# A nanobody against a Streptomyces DUF4097 repeat protein

A loop lysine, surrounded by nanobody side chains, is the most distinctive residue of this site on a DUF4097 family beta strand repeat protein from Streptomyces. All structures and binding effects described here are computed, not measured.

Target sequence: MKLRTSNGDVTVEDARGGAIDARTSNGEMTIDTAAPQNIKARTTNGNLTVTAPPATDRISADDSQGDKEVAFKDDPSGKYRLDLSTTNGDLTVGPGD

Starting nanobody: QVQLQESGGGLVQAGGSLRLSCAASGSSLSDYNVGWYRQAPGKLRELVAAIYTRGETNYADSVKGRFTISRDNAKNTVYLQMNSLKAEDTAVYYCNADRTRRREDYDYWGQGTQVTVSS

Co-folded model of the target and the binder:
């Protein structure tokens, strides 16, 4: 799944496999997955929220100017990769409720 | 700053048990996500078990049902109870602490403790 916009929010709900590659410049990005999978998600000016099942994934979470909450530990040997970044927004990744 | 000290490693026969300890000084571990990692020669370091600040736990598939991570706030210590040990569990085990909410990307590692499981 590839999602690209410049000025719009990106919302992915209940994804159950297949890689996610999502990018916007000026918008909120919310990704909710129901199964372990590769996630690449980027925004420049917006919050990035990823909710995923607990797993032992490889995690890269970069946030230059905002607050970062990462509620998973990185596993360098993980099968899947979460590659997440925003510049001017908050970044949250975790299991959710 | 947090300093971590592992202990409890050693030589054990397959099917046996060990309890590893990760004792902390400098700050309370209750403010940190704590994980046990292991690394065997020639292999990547892998996450074995984690306990998060809210008490939720997570385990590698290879150890589920055999290993238990726990926290003792009074002793500022995190434990890894390892039961039904197998030869493939042989590795150096490391304790790692990081914060869920952080602006700086750094974490704290212990020195490691060797676990060797013989047939």
């Amino acid at each position: 799944m590839k999602l690209r916009t410049s000025n719009g929010d990106v919302t992915v709900e209940d994804a159950r496999g297949g890689a996610i590659d999502a990018r916007t410049s000026n918008g909120e990005m919310t990704i909710d997955t129901a199964a372990p999978q590769n996630i690449k998600a980027r925004t420049t000016n917006g919050n990035l929220t990823v909710t995923a099942p607990p797993a032992t994934d490889r995690i890269s979470a970069d946030d230059s100017q905002g607050d970062k909450e990462v509620a998973f530990k990185d596993d360098p040997s993980g099968k899947y990769r979460l590659d997440l970044s925003t510049t001017n927004g908050d970044l949250t990744v975790g299991p959710g409720d | 700053q947090v300093q971590l000290q592992e202990s409890g490693g050693g030589l054990v026969q397959a099917g046996g048990s060990l309890r590893l300890s990760c004792a902390a000084s400098g700050s309370s571990l209750s403010d940190y996500n704590v994980g046990w990692y292991r690394q065997a020669p020639g292999k990547l370091r892998e996450l074995v078990a984690a306990i998060y600040t809210r008490g939720e736990t997570n385990y590698a598939d290879s150890v589920k049902g055999r290993f238990t991570i726990s926290r003792d706030n009074a002793k500022n210590t995190v434990y890894l109870q390892m039961n039904s040990l197998k030869a493939e569990d042989t590795a150096v085990y490391y304790c790692n602490a990081d914060r869920t909410r952080r602006r700086e990307d750094y974490d704290y590692w212990g020195q490691g403790t060797q676990v060797t499981v013989s047939s």

The lysine is target K73. Initially, binder D98 forms a salt bridge with it, N96 hydrogen-bonds to it, and N33, Y37, L47, A50 and Y52 pack against it. CDR3 runs along target K68 to A71. Numbering is sequential along each chain, with no antibody scheme. Each step places mutations in the current lead, the best design so far.

## 1. N33L+D105T

With N33L+D105T in the sequence, predicted affinity is about unchanged. In CDR1, L33 keeps the backbone hydrogen bond to target K73 and extends its packing to A71 and F72. In CDR3, T105 gives up both a salt bridge with target K68 and an unfavorable approach to D62. Gains and losses may cancel, and the starting design remains the current lead.

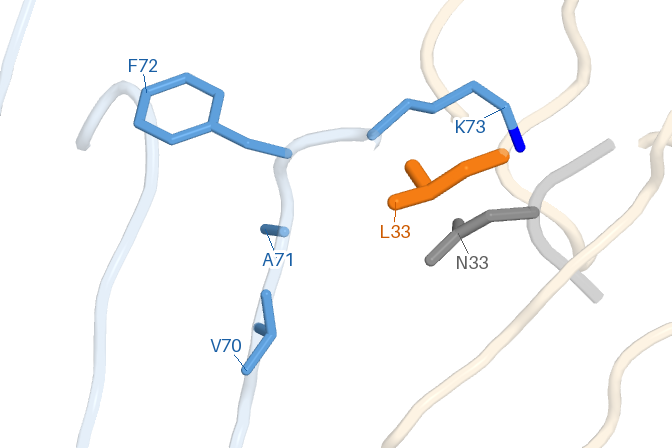
N33L beside target V70 to K73, with the old side chain gray, the new one orange and target residues blue. The close-ups each come from a single predicted structure, whose polar contacts are dashed; only those that persist from model to model count as bonds in the text.

## 2. N96R

The N96R variant is predicted to bind far worse and is dropped. N96, in CDR3, hydrogen-bonds to target K73, whereas the arginine variant has no reliable placement. A long, positive side chain probably crowds and repels the lysine.

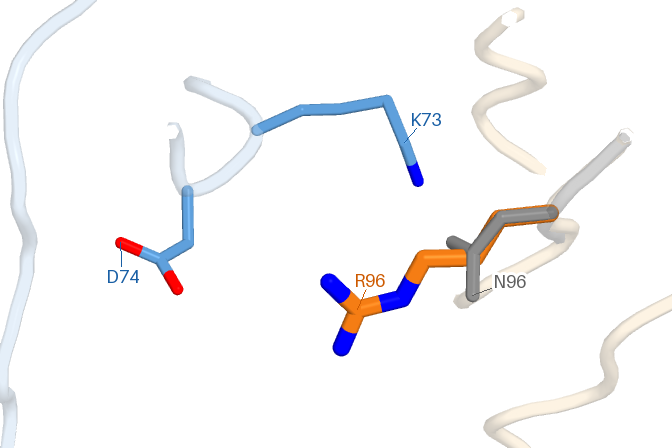
N96R, overlaid on the earlier pose, near target K73 and D74.

## 3. R54W+E56Y

R54W+E56Y modifies CDR2, and predicted affinity rises. R54 has no steady contact, and E56 only grazes target P95. Their replacements both find target prolines: W54 packs on P95 and Y56 on P54. Aromatic faces suit proline rings, which plausibly outweighs a lost backbone hydrogen bond between binder R102 and target K68. Both mutations enter the current lead.

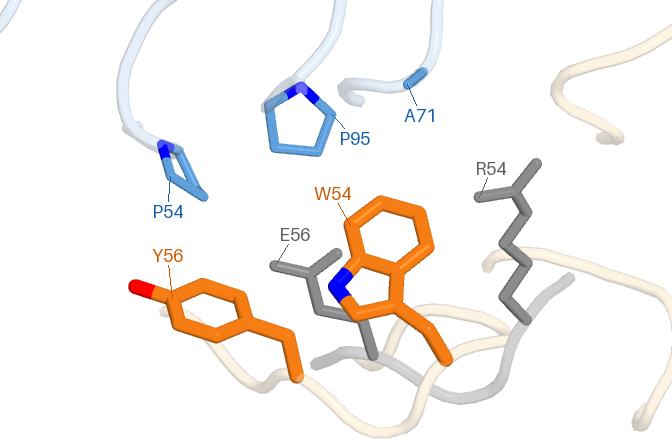
R54W+E56Y with target P54, A71 and P95.

## 4. N96G+R101S

N96G+R101S falls far behind the current lead in predicted binding and yields no dependable pose. Glycine removes the side chain that bonds to and packs on target K73. Binder R101, also in CDR3, only brushes target E69 at this stage, so N96G is the likelier cause, although the pair is not separated.

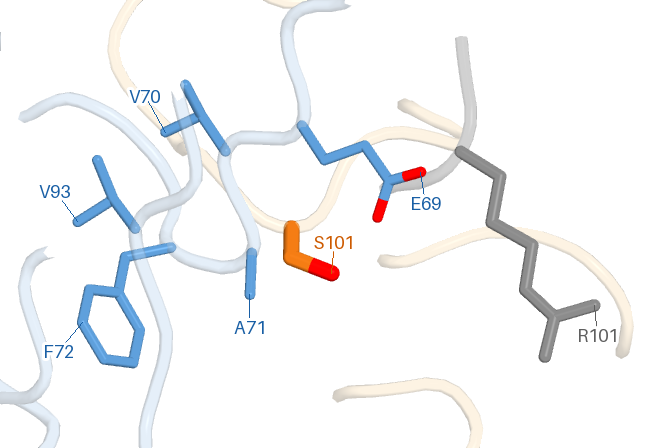
R101S, overlaid on the earlier pose, near target E69 to F72 and V93.

## 5. A97I+T100N

A97I+T100N counts as a gain in predicted binding. CDR3 position 97 has only marginal contact with target K73 before and after. T100 packs on target A71, while N100 reaches E69 as well, though binder N33 and L47 lose contacts with K73. The wider reach may help, but neither mutation is tested alone. Both are carried forward.

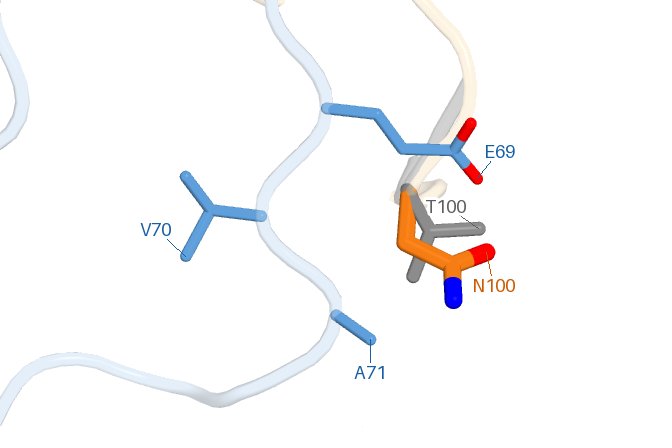
T100N beside target E69, V70 and A71.

## 6. N96E+R103N

Once N96E+R103N is introduced, computed affinity stays about level. E96 replaces the asparagine's hydrogen bonds to target K73 with a salt bridge, a natural match for lysine. In CDR3, N103 trades bonds to the backbone of target D63, S64 and G66 for packing and a backbone bond at K68. The current lead is retained.

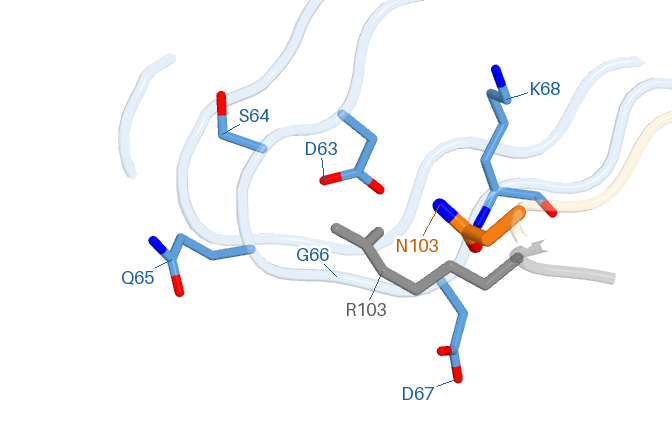
R103N with target D63 to K68.

## 7. Y52W+N100E

For Y52W+N100E, the interface is predicted to be much weaker, with no trustworthy pose. In the current lead, CDR2 residue Y52 packs on target F72 and K73 and hydrogen-bonds to the K73 backbone. Tryptophan is bulkier and lacks the hydroxyl, while E100 would put an acid beside target E69. Either could be responsible.

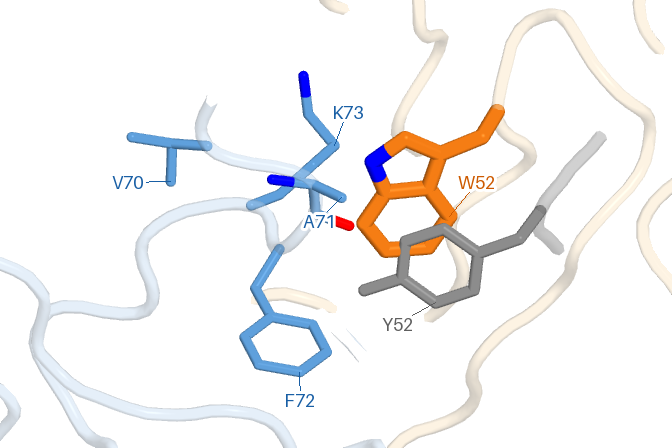
Y52W near target V70 to K73.

## 8. D98R+N100S

D98R+N100S alters CDR3, and predicted affinity falls sharply. The variant cannot be placed with confidence. Reversing the charge at 98 removes the salt bridge to target K73 and probably introduces repulsion. The shorter S100 may also give up packing on target E69 and A71.

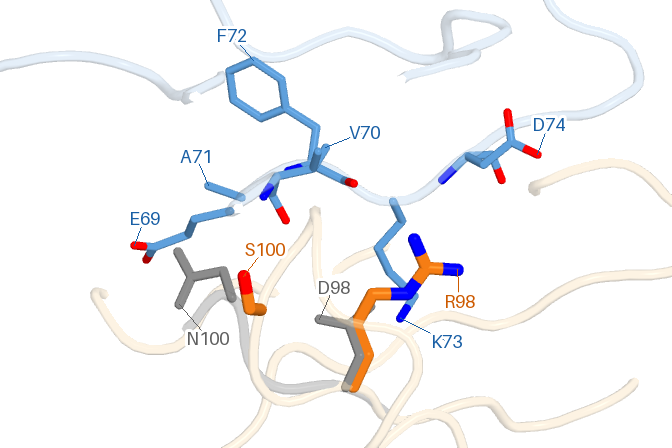
D98R+N100S, overlaid on the earlier pose, near target E69 to D74.

## 9. R102D+R103S

Against R102D+R103S, the current lead holds a large predicted advantage. Binder R102 lightly contacts target K68 and E69, and R103 bonds to the backbone of the D63 to G66 turn. Both replacements merely graze K68. Exchanging two positive charges for an acid and a serine probably suits this stretch poorly, given target D63 and E69.

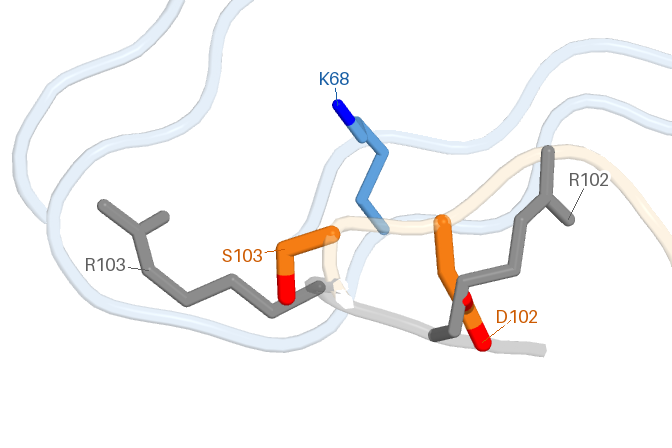
R102D+R103S near target K68, with the old binder laid onto the new pose.

## 10. N58L

N58L is an improvement in predicted binding. In CDR2, N58 packs on target A55 and hydrogen-bonds to its backbone. Leucine forfeits that bond but covers P54, A55 and T56, suggesting that this loop favors nonpolar contact. Elsewhere, contacts around target K73 rearrange, and binder R102 gains a salt bridge with E69. The variant becomes the current lead.

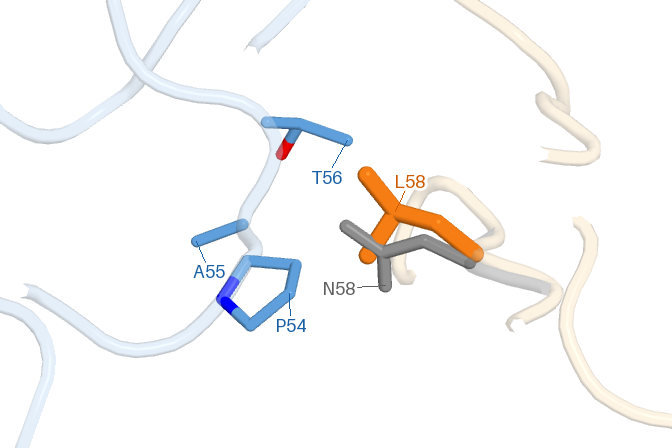
N58L against target P54, A55 and T56.

## 11. Y56N+N100Y

With Y56N+N100Y in place, expected affinity is lower. N56 loses the tyrosine's packing on target P54. Y100 packs on target V70 and pairs with its backbone, but binder R101 loses its own bond to V70, and the N100 contacts with E69 and A71 disappear. The exchange appears to cost more than it returns, and neither mutation is kept.

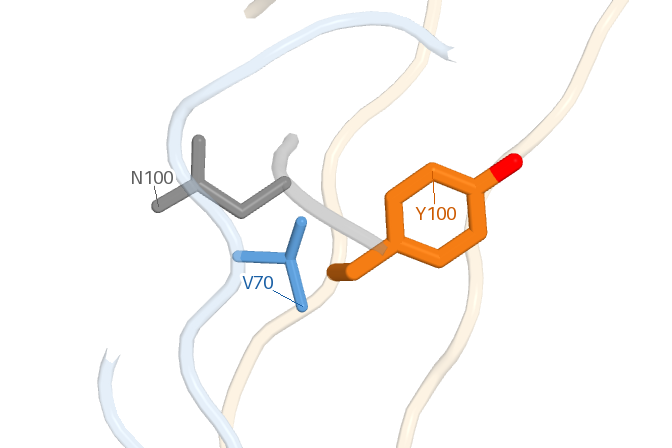
N100Y at target V70, with the old binder laid onto the new pose.

## 12. V34Y+R103L

The V34Y+R103L variant is predicted to bind about as well as the current lead, which stays. CDR1 position 34 scarcely contacts target K73 in either form. L103 loses a salt bridge with target D63 and bonds to the backbone of D63 and G66, while binder W54 gains packing on A71 and F72. The R103 contacts thus seem replaceable.

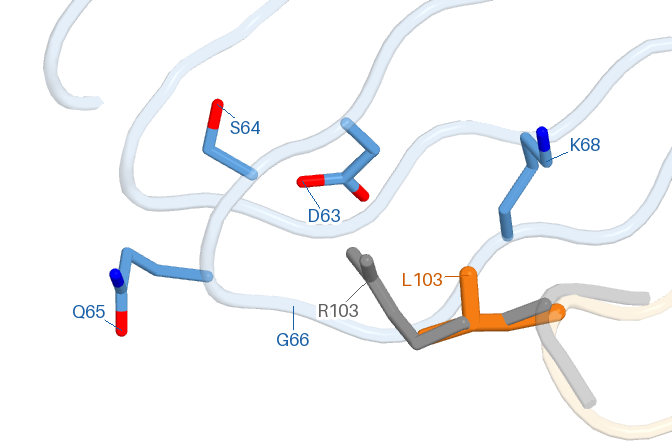
R103L near target D63 to G66 and K68.

## 13. Y52R+Y56R

Y52R+Y56R replaces two CDR2 aromatics, and predicted affinity drops steeply, leaving no credible pose. Y52 packs on target F72 and bonds to the K73 backbone, and Y56 rests on target P54. Arginines likely match these surfaces less well, and R52 would add positive charge near K73.

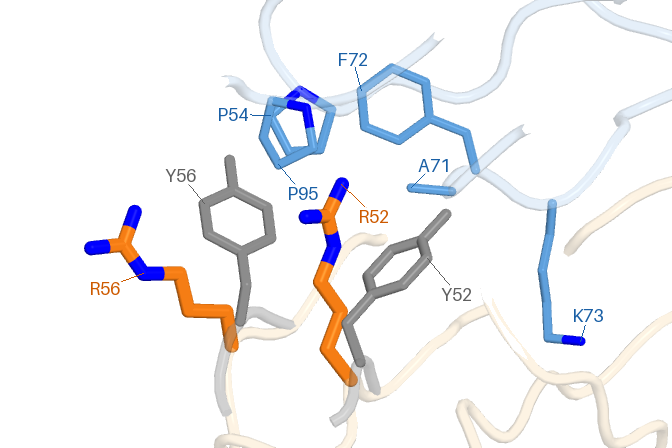
Y52R+Y56R, overlaid on the earlier pose, near target P54, A71 to K73 and P95.

## 14. N33F+N96V

Between N33F+N96V and the current lead, predicted binding favors the lead. F33 packs on target K73 but loses the backbone hydrogen bond, and V96 makes no steady contact where N96 bonds to the lysine. Stripping polar partners from a charged residue plausibly explains the decline.

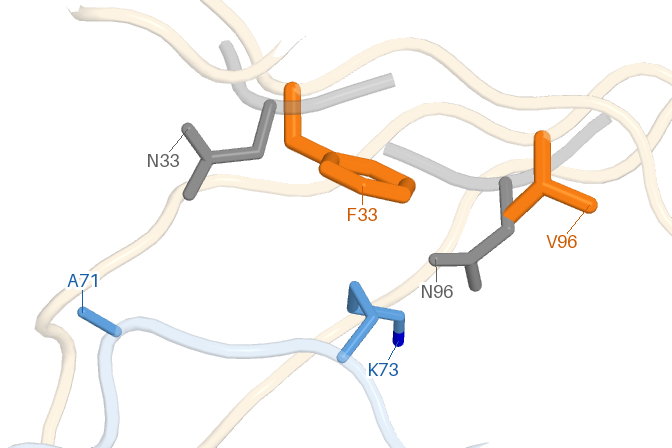
N33F+N96V with target A71 and K73.

## 15. A50F+Y59F

A50F+Y59F is a heavy loss for predicted binding, and no pose is well supported. Both CDR2 residues make only faint contact in the current lead, A50 with target K73 and Y59 with target T56. Y59F removes just a hydroxyl, so crowding of the lysine by F50 is the more likely explanation.

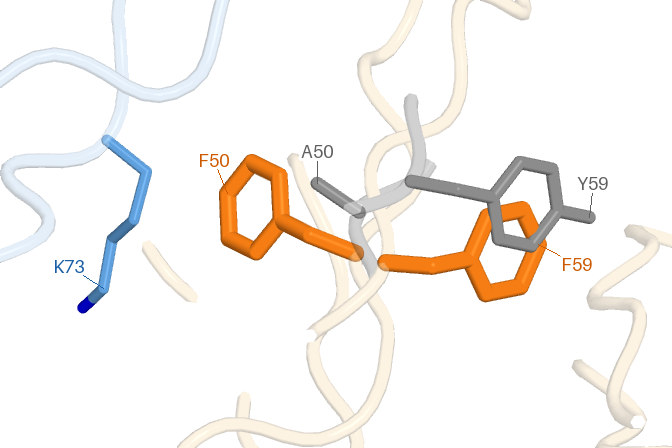
A50F+Y59F, with target K73 shown.

## 16. G35Q

Once G35Q is present, predicted affinity is far lower and the binder has no reliable placement. G35, in CDR1, lies at the edge of contact with target K73. Its value probably lies in the space it leaves, which glutamine would fill.

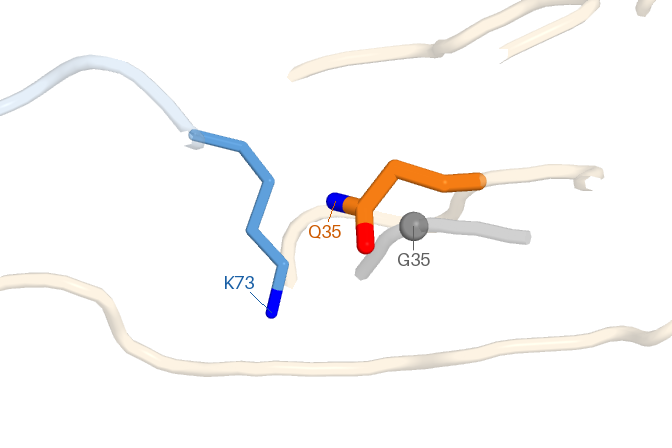
G35Q near target K73.

## 17. G35A+Y52S

For G35A+Y52S, modelled binding is much worse, again without a dependable pose. Alanine adds a methyl group near target K73. Serine removes the ring that packs on target F72 and is probably too short to reach the K73 backbone. The two effects cannot be separated.

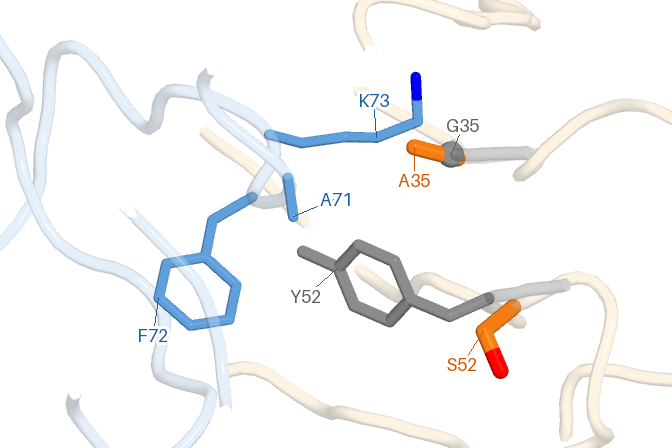
G35A+Y52S, overlaid on the earlier pose, near target A71, F72 and K73.

## 18. N33Y+R102K

N33Y+R102K changes CDR1 and CDR3, and predicted affinity falls by a wide margin. Y33 keeps the backbone bond to target K73 and adds packing on A71 and K73, while K102 preserves the salt bridge with E69. Binder N96, N100 and R101 each lose a contact, perhaps displaced by the larger ring, but the contacts do not fully explain so large a drop.

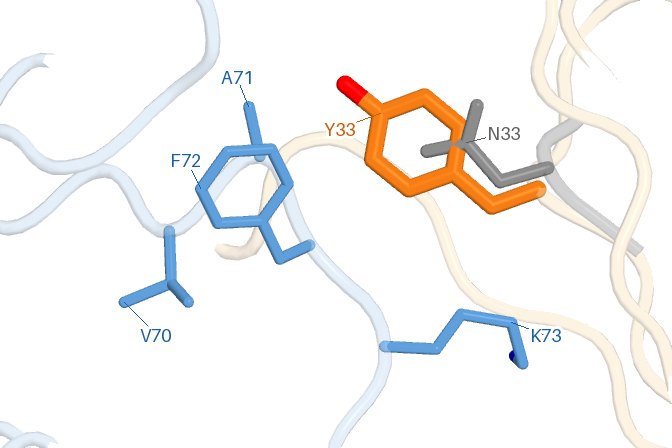
N33Y beside target V70 to K73.

## 19. R101K

R101K ties with the current lead in predicted binding and is not adopted. K101 keeps the backbone pairing with target V70 but loses the arginine's packing on V70 and its bond to the F72 backbone. Those extra contacts appear to add little.

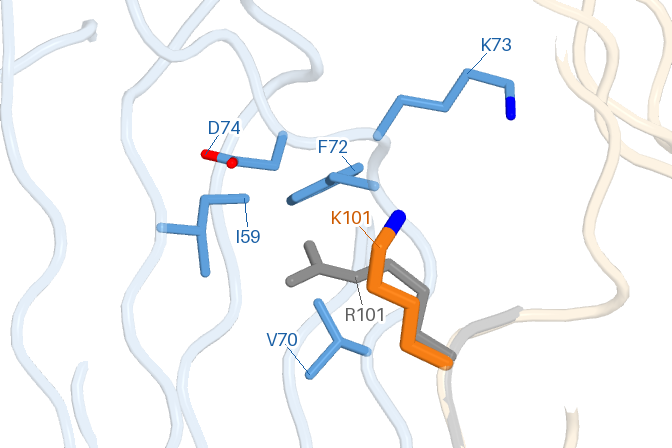
R101K with target I59, V70 and F72 to D74.

## The final design and what the target favors

The best design comes from step 10 and carries R54W+E56Y+N58L+A97I+T100N. It has a confidently modelled interface and is predicted to bind far better than the starting nanobody.

Final sequence: QVQLQESGGGLVQAGGSLRLSCAASGSSLSDYNVGWYRQAPGKLRELVAAIYTWGYTLYADSVKGRFTISRDNAKNTVYLQMNSLKAEDTAVYYCNIDRNRRREDYDYWGQGTQVTVSS

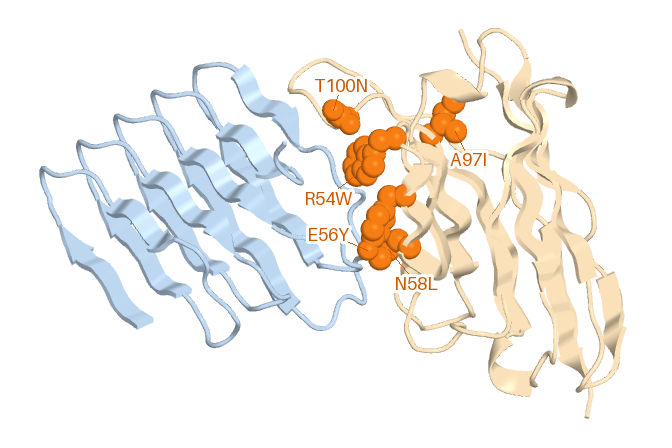
The final complex, with the target pale blue, the binder pale orange and side chains that differ from the start as orange spheres.

The predictions favor a close-fitting polar pocket for target K73. Binder D98 supplies the negative charge, and position 96 supplies a hydrogen-bond acceptor, either asparagine or, in one paired change, glutamate. G35 and A50 are best left small. Y52 is best retained, as every variant replacing it fares far worse, though always with a second mutation. Framework Y37 and L47 hold the adjoining backbone at target D74 and D75.

Beside that pocket, the predictions favor aromatics at binder 54 and 56 against target P95 and P54, and leucine at 58 over target P54 to T56. Along the target strand, they support N100 at E69 and A71, backbone pairing between binder 101 and target V70, and R102 near E69. Position 103 appears more tolerant.

The changes to avoid, by these predictions, are positive charge or added bulk around target K73, loss of its polar partners, and probably aromatics at binder 33 or acids facing target E69.